Designing an antibody against a Reinekea EIIB subunit

An arginine on a beta strand, with a second arginine close by, marks the binding site on our target, the EIIB subunit of a PTS transporter from Reinekea. The binder is an antibody Fv. Every structure and outcome here comes from computational prediction of the interface, and nothing is measured.

Target: MPEGGVAAEPADSVQPTAASPEHQQRASALLQELGGKDNVIGVLACATSRLRIELRQETQLDDTVLKTLGVTHVMKISDQVVHLLMGEQAADTEQALQSLLA

Starting design: VH: QVQLVQSGAEVKKPGASVKVSCKASGYTLTSYEMNWVRQATGQGLEWMGGMFLLDGWTGYAQKFQGRVTMTTNTAISTAYMELSSLRSEDTAVYYCVRPPNLPRGGDGDDDDIPWGQGTLVTVSS VL: QSVLTQPPSASGTPGQRVTISCSGSSSNIEDSDVSWYQQLPGTAPKLLIYSNSKRASGVPDRFSGSKSGTSASLAIGGLQSEDEADYYCAAEYYDSNWYTVFGGGTRLTVL

A model of the two together, with the target as the first chain:
């Protein structure tokens, strides 16, 4: 069985994949739904299952599209802050979004 | 070297209130959710509620709705949980805890955050 | 009102593998992530597993977590005497707001 085919980090401590094509595609589509890069001020995975999004301006969110992106529930905290329930996708999606917003 | 350090044990009479503090160091308190969990002697963990100051979110477990208030003093990096109308059943160890999530900024790993050490609150006549 | 059900106790001998189950529902375990906490006697809990299967920093790889549908499982391989502790699962659920629920806990005895 091959050794040393992976990066310096052990496989069992692998960080969520920021460069995964699936996570990047999901993050890009989600960013578009949120009004694009210029509208998203902050992103944070919280409480293991939720993605907190801070927006510059309120945007109209399409629940049907969000469900295809793995968002099962949306809670508006304010006009500019929403929480998205994403379960296991939350951490990887945050990481992918952070890359796109850089 | 993240730490959550809580205030000391308290003895209260039924009907009083208690306010437990939780001082955070090693990270920015307001950028993450803070939860409060209690544990009566020999019992399991019971989530009381949480808050996220940056976005104004609060959530209180139904059992404590109306009796619990969670606040912060950002100048001293301290979160507070106040429980009013105390009963003997409120005797427990109270913990502050930051739920796990991916950190943002220079840390990269939010799974190093210990729970607070716990604050024993005893409610007796 | 959301409930996570764990067996109240479990046991094993050193070197064995033990599993601890956590049964929930579509509205908690299935829709959200599961975390596992270890509580040694007289101490605050500490995070063991988050995001269903990711080990917290410093947690040995003999601890593993998994989730299938509405159930989650913590497995401890190569059981050691220091693993004697209480173990709790936790998940989130949504009911007009976000809430967290803990399982009732499992006391693991190492024989």

H: and L: mark the binder's heavy and light chains, each numbered sequentially, and unprefixed residues belong to the target. Each trial is built on the running best and compared with it.

Up, down or flat: where does predicted binding go with H:Arg104 to Tyr, L:Asp31 to Glu and L:Ser32 to Glu? Down. H:Arg104 originally hydrogen-bonds to the Val43 backbone, while the CDR-L1 pair only grazes the region around Leu85 and Gly87. The variant has no reliable pose, so the cause stays open.

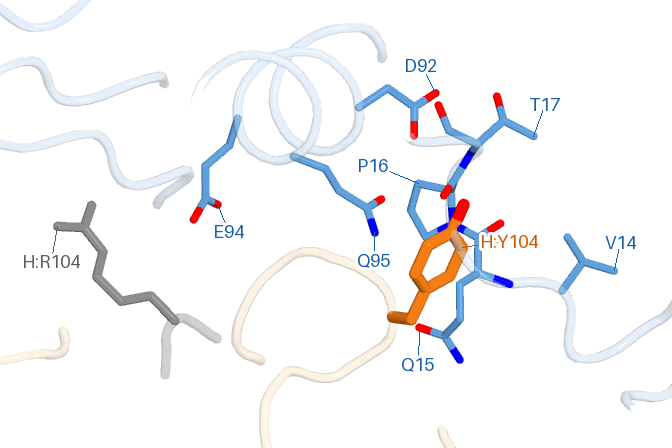
H:Arg104 to Tyr, overlaid on the earlier pose near Asp92, Glu94 and Gln95, with the old side chain gray, the new one orange and target residues blue. These views use one predicted model apiece and draw its polar contacts as dashes; the text counts only contacts that most of the models share.

Are H:Phe52 to Ala, H:Asp55 to Ile and L:Glu92 to Gln a help, a hindrance or neither for modelled binding? A large hindrance. Together they remove a ring resting on Leu44 and Arg52 and the acids paired with Arg52 and Arg50. Leaving those arginines short of partners may be costly, but the new pose is too uncertain to tell.

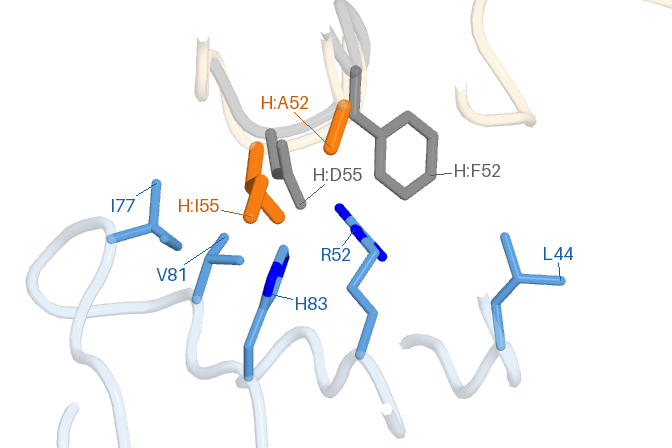
H:Asp55 to Ile and H:Phe52 to Ala, overlaid on the earlier pose beside Leu44, Arg52 and His83.

Do H:Ser31 to Tyr and L:Tyr94 to Met predict a better, worse or equivalent binder? A worse one. The serine only brushes Leu44, whereas L:Tyr94 in CDR-L3 lies against His73 and Met75. Added bulk or the lost ring could be responsible, since no dependable pose emerges.

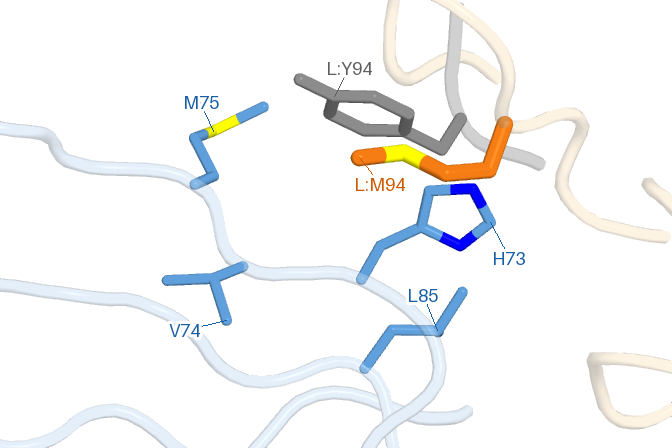
L:Tyr94 to Met, near His73 and Met75.

True or false: H:Tyr32 to Phe, H:Leu54 to Ile and H:Trp57 to Phe weaken predicted binding? False, it barely shifts. H:32 makes no lasting contact either way, and isoleucine meets Arg52 as leucine does. The pose moves, and the smaller ring at H:57 keeps Ile77 while trading His83 for Met75. The starting design remains the running best.

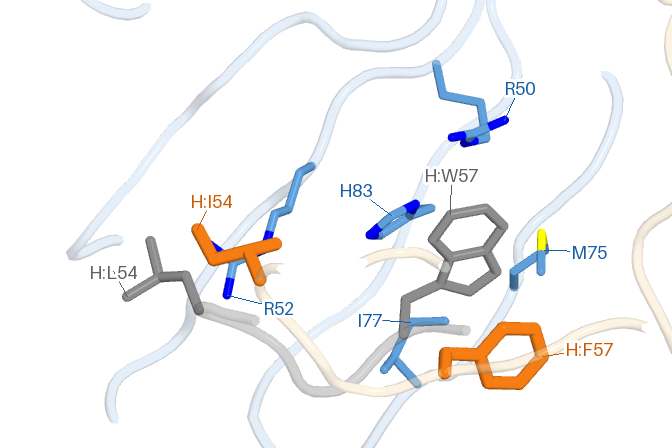
H:Trp57 to Phe and H:Leu54 to Ile, beside Arg52, Met75, Ile77 and His83.

Is predicted binding lost with L:Asp33 to Thr? No, it rises sharply. This CDR-L1 aspartate hydrogen-bonds to the Glu88 backbone but also puts its negative charge near that acidic side chain. Neutral threonine hydrogen-bonds to Thr48 and nestles against Ser49, Gly87 and Glu88, while L:Asp31 gains a backbone bond to Gly87. Relieved repulsion and a good polar fit probably both contribute. The swap is carried forward.

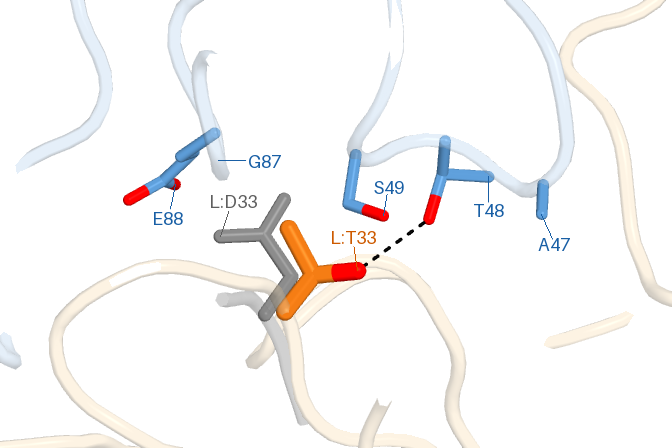
L:Asp33 to Thr, among Thr48, Ser49, Gly87 and Glu88.

What affinity change is expected from H:Arg104 to Ser and L:Asp31 to Ile? A decrease. In the running best, H:Arg104 reaches from CDR-H3 to touch Leu44 and form a salt bridge with Glu94, and serine does neither. Isoleucine keeps Thr72 and adds Leu85, but the backbone bond to Gly87 disappears. Either loss could matter.

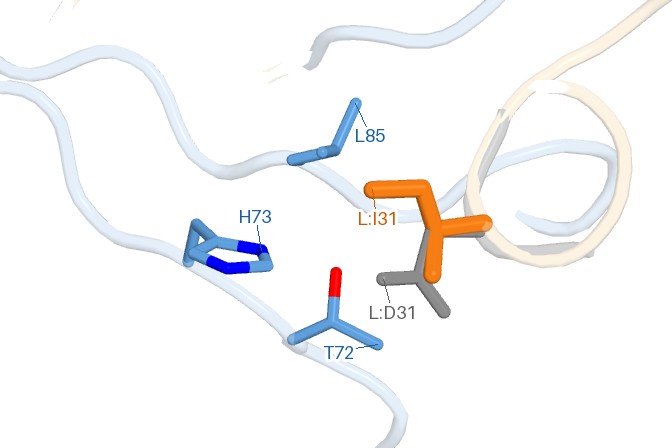
L:Asp31 to Ile, near Thr72, His73 and Leu85.

Does H:Ile113 to Ala send computed binding up, down or nowhere? It stays about flat. Neither side chain engages the target from this CDR-H3 position, and a new contact between H:Leu102 and Thr48 makes little difference. The swap is not kept.

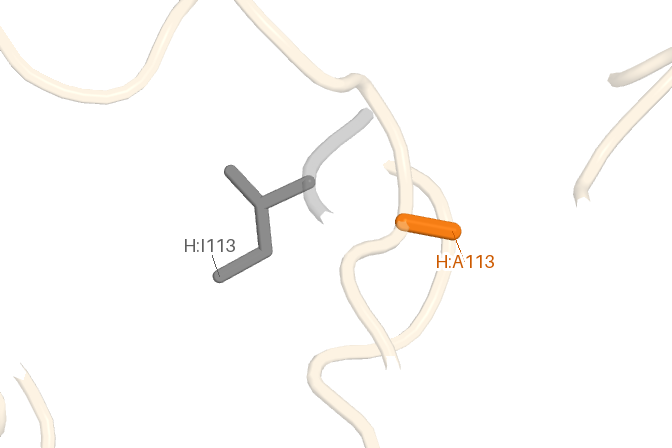
H:Ile113 to Ala, with the old binder overlaid on the new pose and no target residue near enough to draw.

What is your verdict on H:Leu29 to Phe with H:Leu102 to Asp: help, hindrance or neither? A help to predicted binding. H:29 stays off the target, while the aspartate keeps leucine's contact with Ala91 and adds Thr48. The pose shifts, taking H:Phe52 from Arg52 onto Arg50, Met75 and Ile77. A similar move accompanies the earlier trio with H:Trp57 to Phe without benefit, so it is an incomplete explanation. Both swaps join the running best.

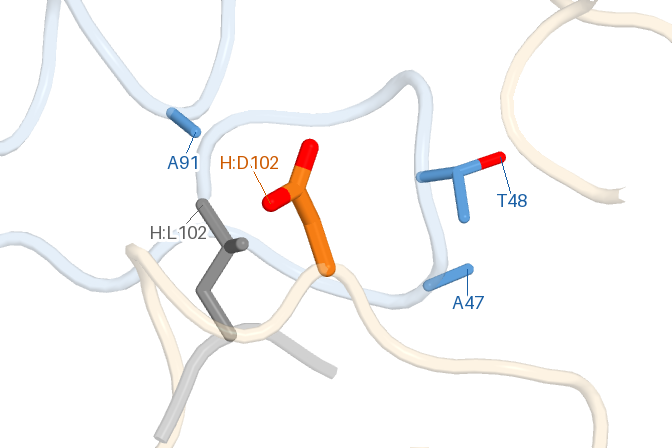
H:Leu102 to Asp, beside Ala47, Thr48 and Ala91.

Is the binder with L:Asn52 to Asp predicted to be better, worse or equivalent? Far worse. This CDR-L2 asparagine hydrogen-bonds to Glu88. Aspartate has nearly the same shape, but it lacks the amide donor and sets one negative charge beside another. The bond goes and the pose moves, suggesting that Glu88 tolerates acidic neighbours poorly.

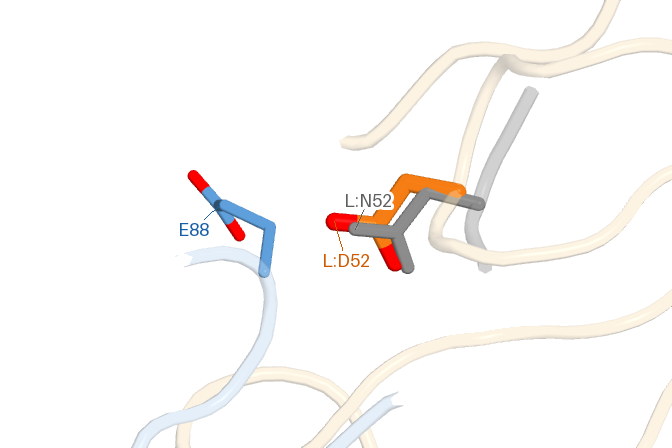
L:Asn52 to Asp, next to Glu88.

True or false: H:Tyr32 to His, H:Asn101 to Glu and L:Tyr99 to Gln make a weaker binder in the model? False, a stronger one. H:32 and L:99 have no stable target contact before or after, and H:101 gives up a hydrogen bond to the Ala47 backbone. Those contacts do not explain the gain. As the pose shifts, however, L:Asp31 regains its backbone bond to Gly87 and L:Glu92 settles against Arg50. All three swaps are kept.

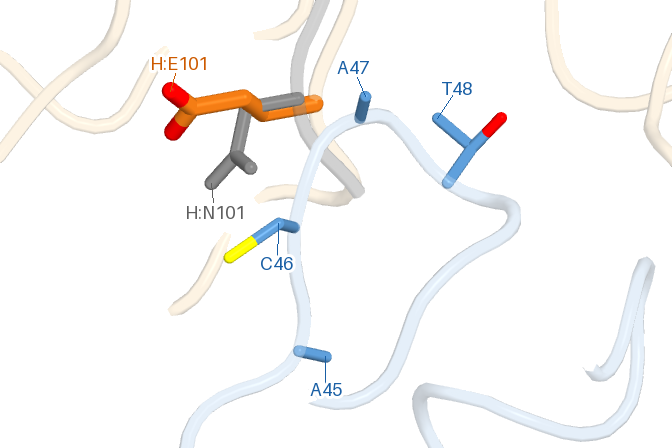
H:Asn101 to Glu, near Ala47 and Thr48.

Do H:Asp55 to Glu and L:Thr33 to Pro cost any predicted binding? Yes, a great deal. The longer acid keeps the Arg52 salt bridge but loses the hydrogen bond to His83. Proline cannot donate a hydrogen bond to Thr48 and touches only Ser49, and the neighbouring backbone bond to Gly87 also goes. The blame cannot be divided.

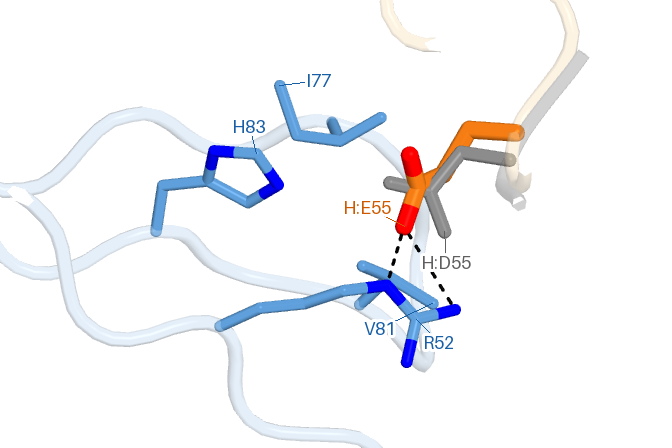
H:Asp55 to Glu, beside Arg52, Ile77, Val81 and His83.

How is affinity expected to change with H:Trp57 to Gly, L:Thr33 to Gly and L:Tyr94 to Phe? It falls steeply. The glycines hardly reach Ile77 and the Thr48 loop, where the old side chains sit snugly. Phenylalanine holds His73 but lets go of Met75, and H:Phe52 leaves Met75 and Ile77 too. The combined loss of packing is a plausible cause.

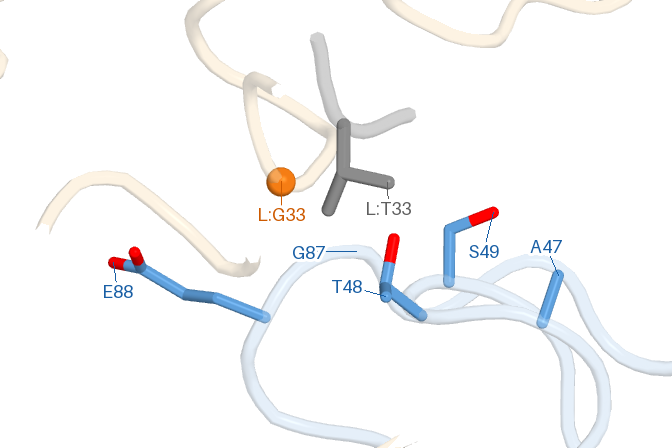
L:Thr33 to Gly, among Thr48, Ser49, Gly87 and Glu88.

Up, down or flat for modelled binding after H:Phe52 to Tyr and H:Arg104 to Trp? Far down. H:Phe52 sits among Arg50, Met75, Ile77 and His83, where an added hydroxyl may not fit, and tryptophan cannot replace the salt bridge to Glu94. Without a trustworthy pose, both explanations are tentative.

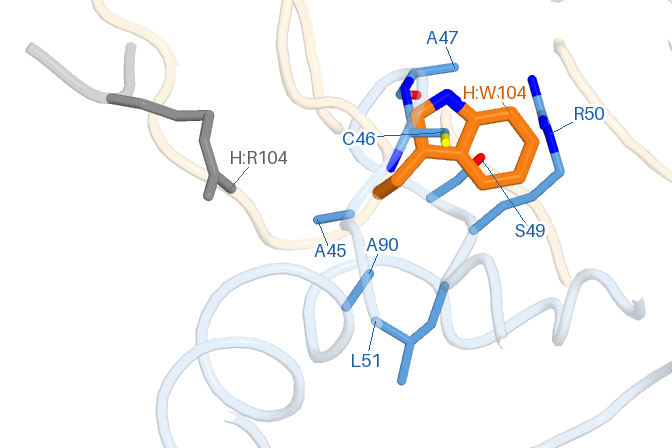
H:Arg104 to Trp, overlaid on the earlier pose near Cys46, Ala47 and Arg50.

Would you call L:Tyr50 to Gln a help or a hindrance to predicted binding? Neither, really. This framework position only skims Thr48 with either side chain, so its ring seems to contribute little. Tyrosine stays.

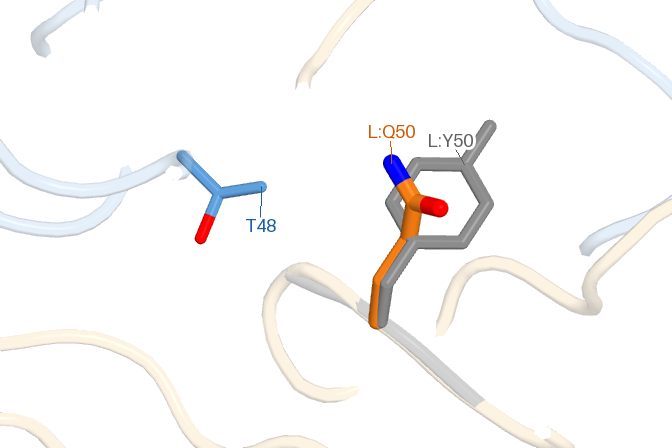
L:Tyr50 to Gln near Thr48, with the old binder overlaid on the new pose.

Better, worse or equivalent: what is predicted for H:Glu33 to Arg, H:Phe52 to Trp and H:Asp55 to Gly? Much worse. The swaps reverse the charge facing Arg50, enlarge a closely surrounded ring and remove the acid that holds Arg52 and His83. Any of these could disrupt the interface, and the model cannot place the variant with confidence.

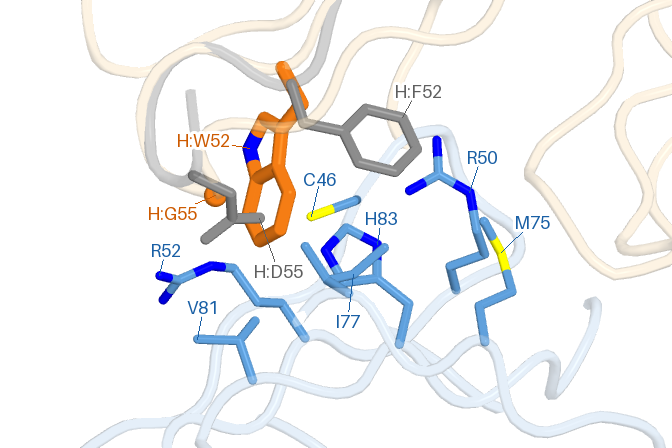
H:Phe52 to Trp and H:Asp55 to Gly, overlaid on the earlier pose beside Arg50, Arg52, Met75 and His83.

True or false: L:Thr33 to Ser weakens computed binding? False, it is about the same. Serine drops the packing against Ser49, Gly87 and Glu88 but still hydrogen-bonds to Thr48, now through that residue's backbone. A small, neutral hydroxyl side chain therefore seems to be what suits this position. Threonine is retained.

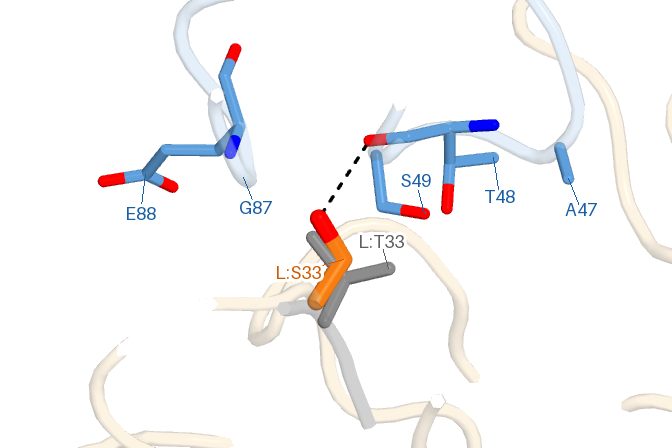
L:Thr33 to Ser, among Thr48, Ser49, Gly87 and Glu88.

The overall best design carries H:Leu29 to Phe, H:Tyr32 to His, H:Asn101 to Glu, H:Leu102 to Asp, L:Asp33 to Thr and L:Tyr99 to Gln. It is predicted to bind far better than the start, with a confidently modelled interface.

Final design: VH: QVQLVQSGAEVKKPGASVKVSCKASGYTFTSHEMNWVRQATGQGLEWMGGMFLLDGWTGYAQKFQGRVTMTTNTAISTAYMELSSLRSEDTAVYYCVRPPEDPRGGDGDDDDIPWGQGTLVTVSS VL: QSVLTQPPSASGTPGQRVTISCSGSSSNIEDSTVSWYQQLPGTAPKLLIYSNSKRASGVPDRFSGSKSGTSASLAIGGLQSEDEADYYCAAEYYDSNWQTVFGGGTRLTVL

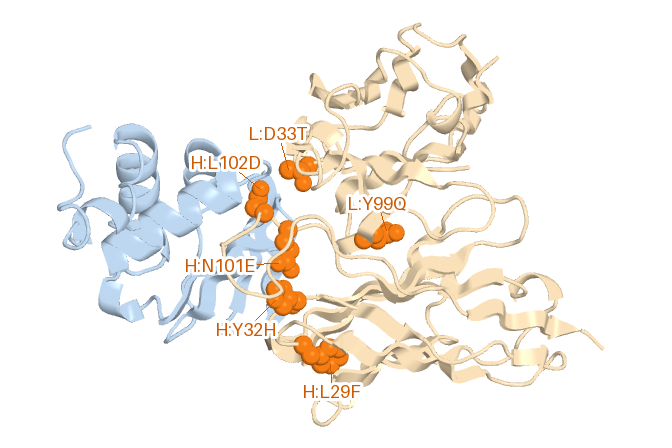
The whole final complex, with the target pale blue, the binder pale orange and side chains that differ from the start as orange spheres.

So what does this target want? Most clearly, the predictions favor neutral polar side chains around Thr48 and Glu88: threonine or serine at L:33 and asparagine at L:52. Avoid aspartate at either position.

On the softer evidence of combined swaps, they favor keeping opposite charges paired: H:Glu33 and L:Glu92 with Arg50, H:Asp55 with Arg52, and H:Arg104 with Glu94. They also favor aromatic cover over His73, Met75 and Ile77, supplied by H:Phe52, H:Trp57 and L:Tyr94, with L:Trp98 alongside. Be wary of breaking those charge pairs, resizing H:Phe52, or putting glycine or proline where a side chain packs or hydrogen-bonds.